The target is the ChsH2 rubredoxin-like zinc ribbon domain-containing protein from Thorarchaeota archaeon.

Target sequence: MSNIRIKASKCQECDKVIVPPRDLCPYCRHKSTGTNLIELRNEGEVLSFTELHKPPEGFNSPLKMALVKLEYDAVVLCLGAEDFNSQVEIGSLVNLTYDSEGRVRFSLE

Starting antibody Fv, numbered sequentially along each chain: VH: QVQLVQSGAEVKKPGSSVKVSCKVSGGSISIGLINWVRQAPGQGLEWMGRIDTDRDTTNYAQKFQGRVTITADESTSTAYMELSSLRSEDTAVYYCARSIFPTYRLIWGQGTMVTVSS VL: DIQMTQSPSSLSASVGDRVTITCQASQDIGYYLNWYQHKPGKAPNLLISDASTLRTGVPSRFSGSGSGTHFTFTISSLQPEDIATYYCQHHDDDGHYTFGQGTKLEIK

The two are predicted to dock like this:
Amino acid sequence: MSNIRIKASKCQECDKVIVPPRDLCPYCRHKSTGTNLIELRNEGEVLSFTELHKPPEGFNSPLKMALVKLEYDAVVLCLGAEDFNSQVEIGSLVNLTYDSEGRVRFSLE
Amino acid sequence: QVQLVQSGAEVKKPGSSVKVSCKVSGGSISIGLINWVRQAPGQGLEWMGRIDTDRDTTNYAQKFQGRVTITADESTSTAYMELSSLRSEDTAVYYCARSIFPTYRLIWGQGTMVTVSS
Amino acid sequence: DIQMTQSPSSLSASVGDRVTITCQASQDIGYYLNWYQHKPGKAPNLLISDASTLRTGVPSRFSGSGSGTHFTFTISSLQPEDIATYYCQHHDDDGHYTFGQGTKLEIK
């Protein structure tokens, strides 16, 4: 419970870390070298955020979203935790979890 | 907030060993990545090594390889640094510091003075 | 191990002066360089992260710049409370940290 890990892949060629994990690195597009599966700490820092007031079907309005930086400079798009009602700003420290649908969600530390 | 509380000052003779403790409280359940940094009188900060309890790894600065041992006990939330074969130049304040991700910012303990004299 | 070399080792300046400290890395470290202030009897205090990002609560007279192997830390108008030793510091992905030797700053 306490040590939730975020699944990622590390490109064997450029060393960039990608979330969610992928077999092909989107930056160097180099199939022959591939990627390695790794796990990241769930501690992150908000780079940007927004709210969708007309979200897709199946989401409550407004839908809070953030780009969050993790270790190794990985960046992941996250949804706010389902009961998240706090203000978030650039530089906010957050913890990431997976919801029941496997989506990455953030909450303030 | 994460807080690090270190064991008290020690006076040691040359040739002996010292083991400094660092209790981690607040924040996450795991100890995490704990660093040891020292500062001799009139000198700068010198990183000695770290233990990563999330990944079960250790890494030591080349200068201290073979003399330093860093360990942790998750059941007591305490990290330890042991320095052997002490010399007078090992007189320093020894700090533990926890890495905070993703920035790798350090949260510092209060420091432990270790004096090595005959 | 990566080595970090600061210049100058010590510096005296008057209140209100602009102070500049540099840090050279032995290899390209990107922007992964922090600046710390260390006052006697206190734990080191992080002022600048990632070469140029001013940490919350740090006065705006402090700034940093650079990337690769050459980095600069500036105090735009020195204040009496800025007496301290300043360190550049690098970390890698494995949690290996390196400090520069420090710059001792004094007021004339």

All structures and all gains or losses in binding are computed predictions, unconfirmed by experiment.

Trial 1 makes VH P102R and VL D93I, and predicted affinity decreases sharply. In the starting design, VH P102 in CDR-H3 nestles against target G44, E45, K69 and L70, while VL D93 in CDR-L3 rests on target Y72. The variant cannot be placed reliably. A long, charged arginine plausibly fits badly in the proline's niche, although either edit could be responsible.

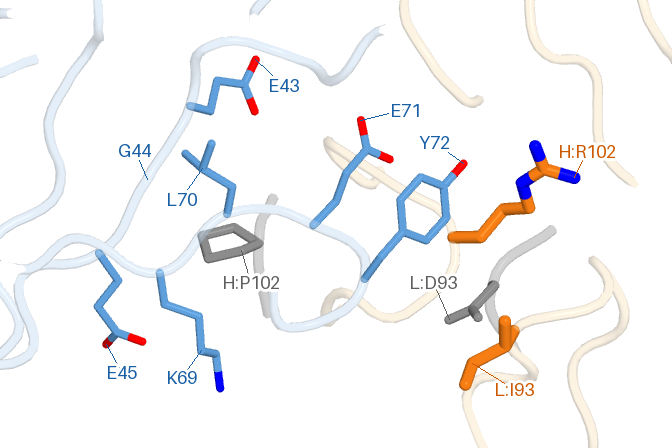
VH P102R and VL D93I overlaid on the earlier pose near target E43, G44, E45 and K69 to Y72, with old side chains gray, new ones orange and target residues blue. These views use one predicted model apiece and draw its polar contacts as dashes; a bond that most other predictions lack is treated as absent in the text.

Trial 2, VH I100L with VL Y32E, comes out behind the starting design in the prediction. VL Y32 in CDR-L1 packs against and hydrogen-bonds to target D73, whereas glutamate sets acid beside acid, a likely repulsion. VH position 100 loses its faint contact with target E43. The salt bridges from VL D50 to target K69 and VL R55 to target E45 also disappear, as does the backbone hydrogen bond from VH F101 to target E43.

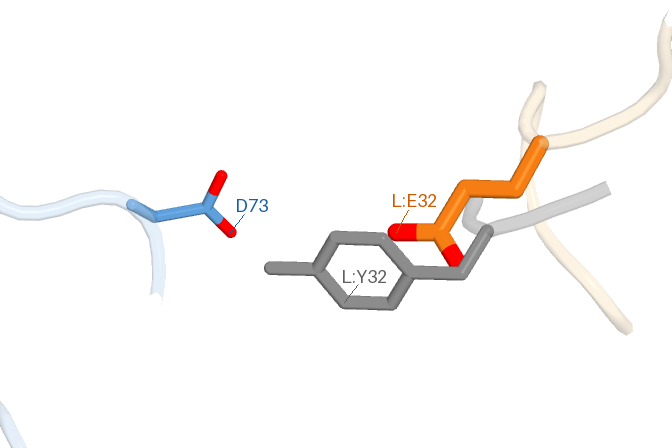
VL Y32E beside target D73.

Trial 3 combines VH T103W and VL Y31Q, giving a much poorer predicted binder. The original residues only graze target E45 and D73, respectively, and no dependable pose emerges for the variant. Losing such slight contacts hardly explains the drop, though tryptophan may be too bulky for this part of CDR-H3.

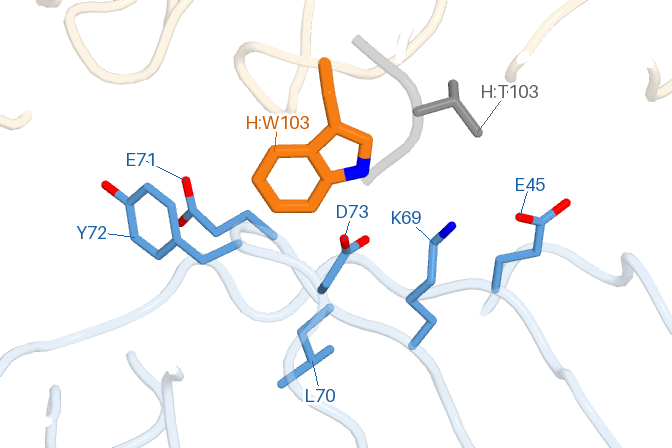
VH T103W overlaid on the earlier pose, with target E45 and K69 to D73.

In trial 4, VH I100F with VH Y104F is computed to be unfavorable. VH F100 spreads over target E43, G44, L93 and E109, while VH F104 gives up the tyrosine's light touch on target E71 and Y72. The antibody shifts, gaining contacts through CDR-H1 but separating VH P102 from target E45 and VL D93 from target Y72. The added packing may come at the expense of fit elsewhere.

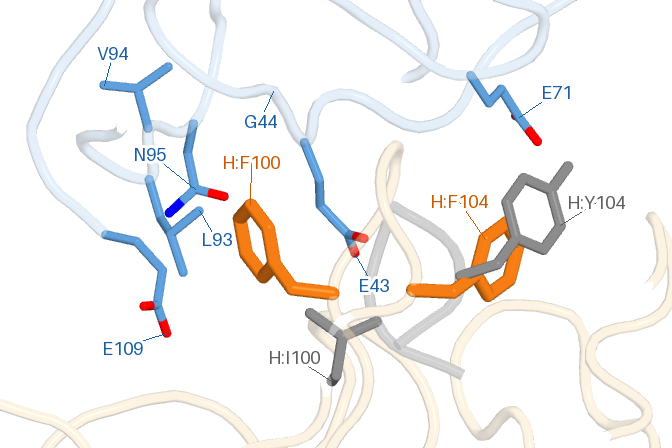
VH I100F and VH Y104F with target E43, G44, E71, L93 and E109.

Trial 5 introduces VH R55E and VH F101L, and the variant falls far behind in the prediction. VH R55 in CDR-H2 forms a salt bridge with target E71 and hydrogen-bonds to target Y72 and the E39 backbone. VH F101 lies against target R41 and E43. Reversing the charge facing target E71 is a plausible cause, but the variant's pose is uncertain and the leucine may contribute.

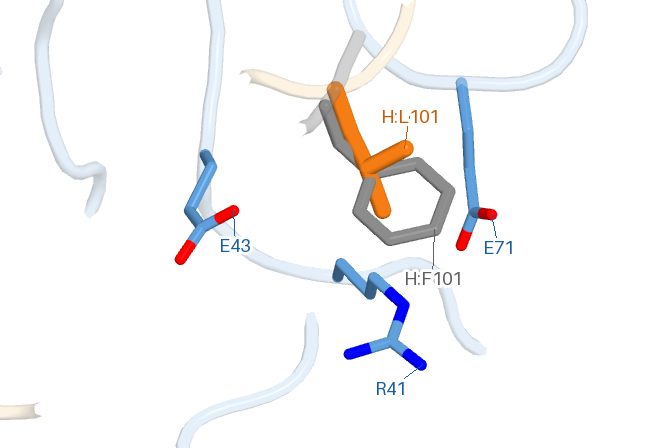
VH F101L with target R41, E43 and E71.

Trial 6 pairs VH D54A with VL Y32F and leaves predicted affinity about the same. Alanine surrenders salt bridges to target R5 and R41 and instead packs against target I4, as VH R55 now does too. Without its hydroxyl, VL residue 32 cannot hydrogen-bond to target D73. The new packing may offset these losses, or the polar contacts may be worth little in competition with water. The starting design remains the current lead.

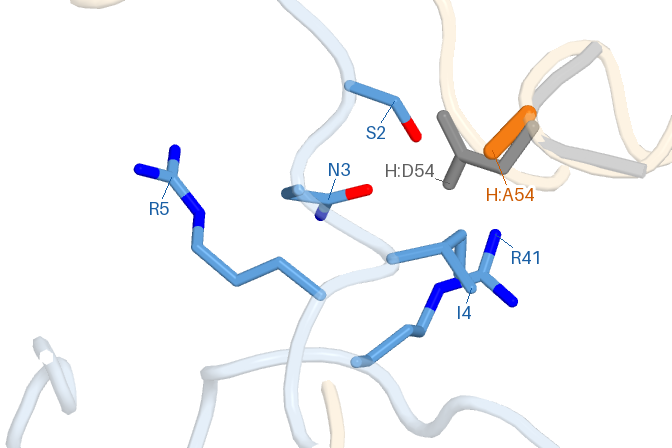
VH D54A with target S2, N3, I4, R5 and R41.

With VH F101P and VL Y32N in trial 7, predicted affinity decreases greatly. Proline has no amide hydrogen and restricts the backbone, so it could disturb the hydrogen bond from VH F101 to target E43 or strain the loop in its present sequence. Asparagine removes the ring that rests on target D73. Without a trustworthy pose, these explanations remain tentative.

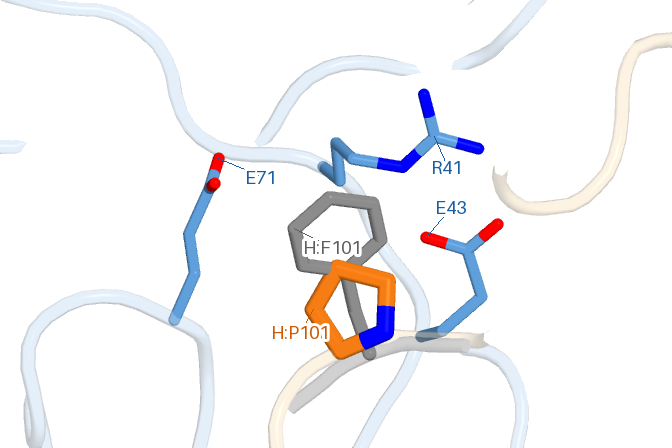
VH F101P with target R41, E43 and E71.

Trial 8, VH I29T with VH D54N, is computed to be strongly unfavorable. VH I29 in CDR-H1 only brushes target S2, and asparagine removes the charge that pairs VH D54 with target R5 and R41. No reliable complex is found. Since the alanine variant tolerates losing the same charge, the salt bridges alone do not explain this result.

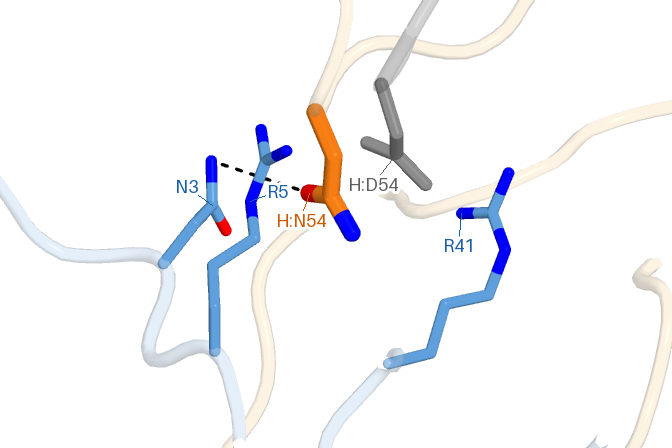
VH D54N with target N3, R5 and R41.

Trial 9 makes VH S30T and VH F101P, yielding a far poorer predicted binder. VH S30 has just a glancing contact with target N3, and the variant's placement is unresolved. The proline is shared with trial 7, which suggests that this version of CDR-H3 copes badly with it in place of the phenylalanine against target R41 and E43.

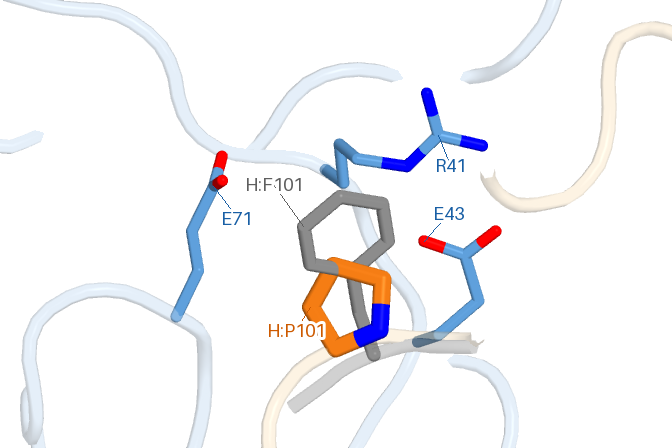
VH F101P near target R41, E43 and E71.

Trial 10 introduces VH I31K and VL Y32L, and predicted affinity increases. VH I31 has no lasting contact, but lysine hydrogen-bonds to target N42 and lies along target E43, forming a salt bridge with it. Hydrogen bonds also appear from the VH S30 backbone to target R41 and from VH D54 to target N3.

Meanwhile, VL L32 lets go of target D73, the VL salt bridges to target K69 and E45 vanish, and VH F101 loses its backbone bond to target E43. The VH gains appear to outweigh these losses, though neither edit is tested alone. Both are carried forward in the current lead.

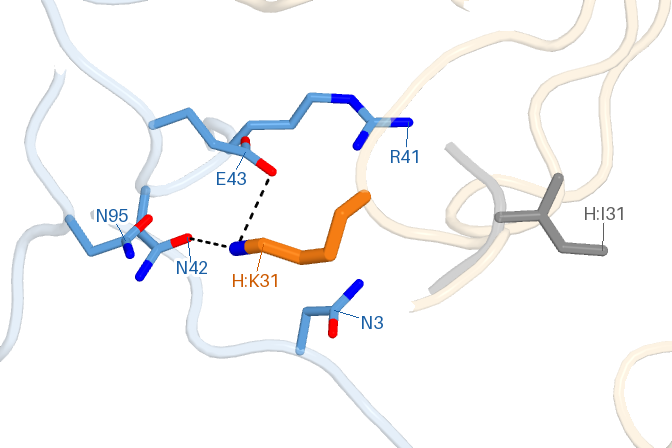
VH I31K, with the old binder overlaid on the new pose, near target N3, R41, N42, E43 and N95.

In trial 11, VH I100H with VH T103S comes out behind the current lead in the prediction. Histidine packs against target L93, which isoleucine scarcely reaches, and serine keeps only the threonine's marginal contact with target E45. VH R98 gains a salt bridge to target E109, but VH K31 loses its bridge to target E43 and VH R55 its bond to the target E39 backbone. That exchange may be costly, and neither edit is kept.

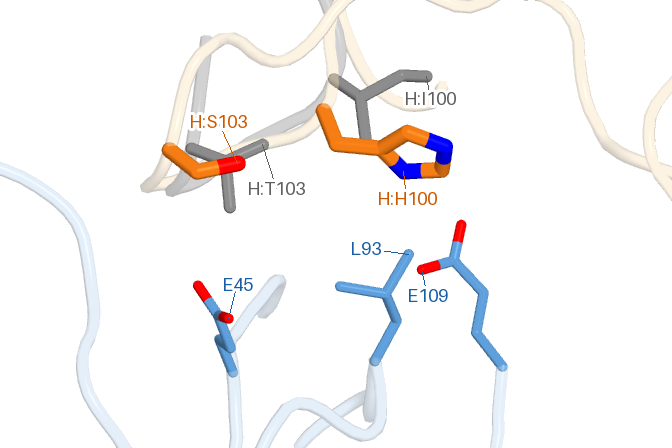
VH I100H and VH T103S with target E45, L93 and E109.

Trial 12 combines VH I100H with VH P102A and gives a better predicted binder. Histidine now covers target E43, G44 and L93 and hydrogen-bonds to target E109. Alanine retains the proline's packing against target G44 and L70, while VH T103 takes over the contact with target E45. CDR-H1 loses hydrogen bonds to target N3, R41 and N42.

The contrast with trial 11 points to the histidine's partner edit: a smaller, less constrained VH residue 102 may let the loop settle, and keeping VH T103 may also matter. This variant becomes the current lead.

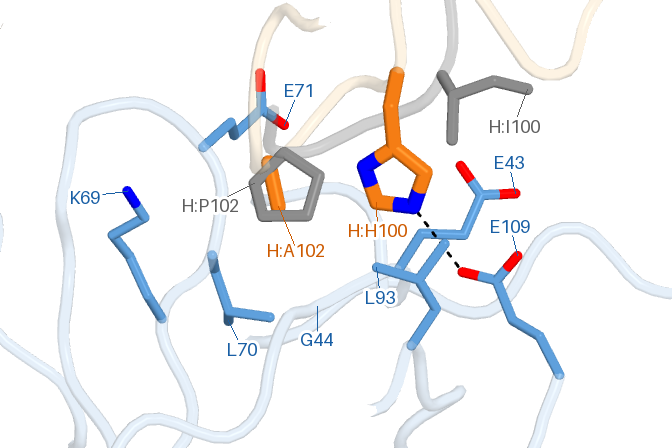
VH P102A and VH I100H with target E43, G44, K69, L70, E71, L93 and E109.

Trial 13 makes VH Y104K and VL D94Y, and predicted affinity decreases. Lysine exchanges slight contacts with target E71 and Y72 for a salt bridge to target D73, but also sits near target K69. VL position 94, previously unengaged, now packs against target K10 and Y72 and hydrogen-bonds to the target D15 backbone. Repulsion between the lysines may outweigh these additions.

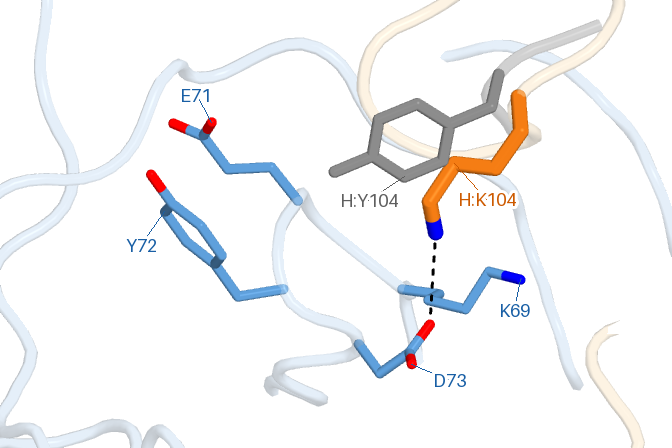
VH Y104K with target K69, E71, Y72 and D73.

Trial 14 applies VH S30T and VH F101P to the current lead, and the pair is computed to be favorable. Proline preserves the packing against target R41 and E43. The VH T30 backbone hydrogen-bonds to target R41, and that of VH G32 to target R41 and E43. VH R55 no longer crowds the positive charge of target R41, although it approaches target R5, and VH D54 loses its bridge to target R41.

These same edits fall far behind in the trial 9 prediction, so their effect depends on the surrounding sequence. One possibility is that consecutive prolines at VH 101 and 102 distort the loop, which VH A102 avoids. Both edits join the current lead.

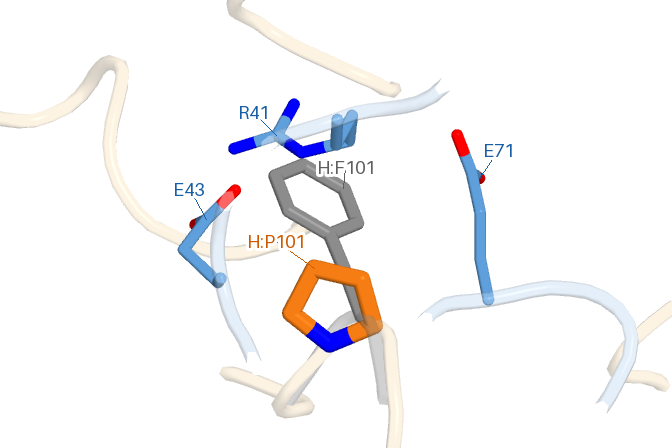
VH F101P alongside target R41, E43 and E71.

Trial 15, VH R55N with VH R105Y, produces a poorer predicted binder. VH N55 merely skims target R5, giving up the salt bridge to target E71 and the bond to the target E39 backbone. VH Y105 in CDR-H3 forfeits a salt bridge to target E45, which now lies near the acidic VL D50. Stripping positive partners from these target glutamates probably costs more than relieving repulsion at target R5 returns.

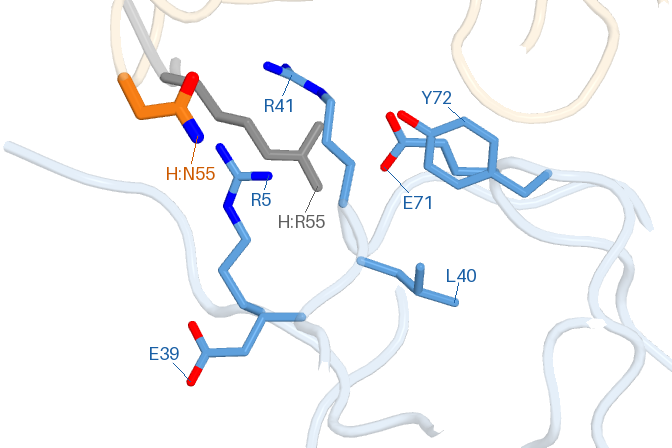
VH R55N with target R5, E39, L40, R41, E71 and Y72.

Trial 16 introduces VH D54A and VH P101L and comes out behind in the prediction. Alanine still touches target R41 but cannot pair with the charge of target R5. Leucine packs against target R41 and E71, leaving target E43, and VH G32 loses its backbone bonds to target R41 and E43. Given the neutral result of trial 6, the leucine is a reasonable suspect, although the surrounding sequence differs.

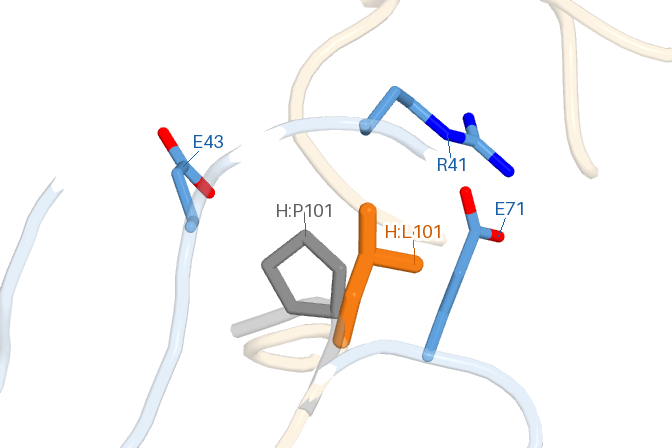
VH P101L with target R41, E43 and E71.

The best design overall is that of trial 14, carrying VH S30T, I31K, I100H, F101P and P102A, plus VL Y32L. It is a far better predicted binder than the start, with a confidently modelled interface.

Final sequence: VH: QVQLVQSGAEVKKPGSSVKVSCKVSGGSITKGLINWVRQAPGQGLEWMGRIDTDRDTTNYAQKFQGRVTITADESTSTAYMELSSLRSEDTAVYYCARSHPATYRLIWGQGTMVTVSS VL: DIQMTQSPSSLSASVGDRVTITCQASQDIGYLLNWYQHKPGKAPNLLISDASTLRTGVPSRFSGSGSGTHFTFTISSLQPEDIATYYCQHHDDDGHYTFGQGTKLEIK

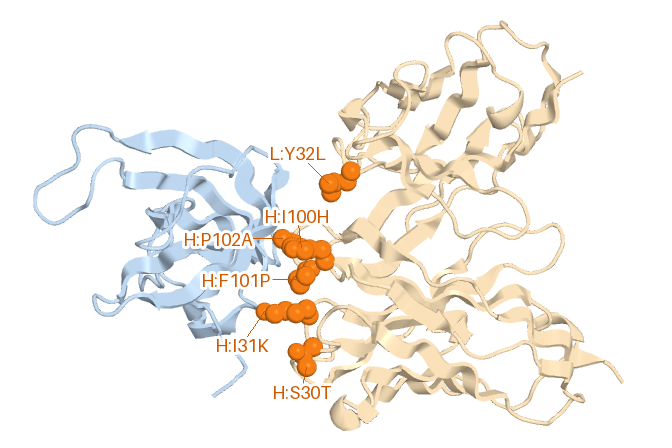
The whole final complex, with the target pale blue, the binder pale orange and side chains that differ from the start as orange spheres.

The predictions favor an interface carried by VH and centered on target R41 to E45. In CDR-H1, the backbones of VH T30 and G32 supply hydrogen bonds, and the long side chain of VH K31 lies against target E43. In CDR-H3, the favored combination is VH H100 against target E43, G44 and L93, a compact VH P101 against target R41 and E43, and VH T103 against target E45. A small VH A102 fits against target G44 and L70, its backbone bonding to target K69. Because the edits come in pairs, the support is for this combination more than for any one residue.

Around that center, the predictions favor complementary charges: acidic VH D52 and D54 facing target R41 and R5, and basic VH R55 and R105 facing target E71 and E45. Of these, VH D54 appears replaceable in at least one setting, and the VL hydrogen bond to target D73 seems dispensable.

The predictions disfavor variants with bulky residues at VH 102 or 103, adjacent prolines at VH 101 and 102, loss of the arginines at VH 55 and 105, an acid beside target D73, or a lysine beside target K69. Extra contacts alone do not ensure higher predicted affinity, and an edit that is unfavorable in one loop sequence can be favorable in another.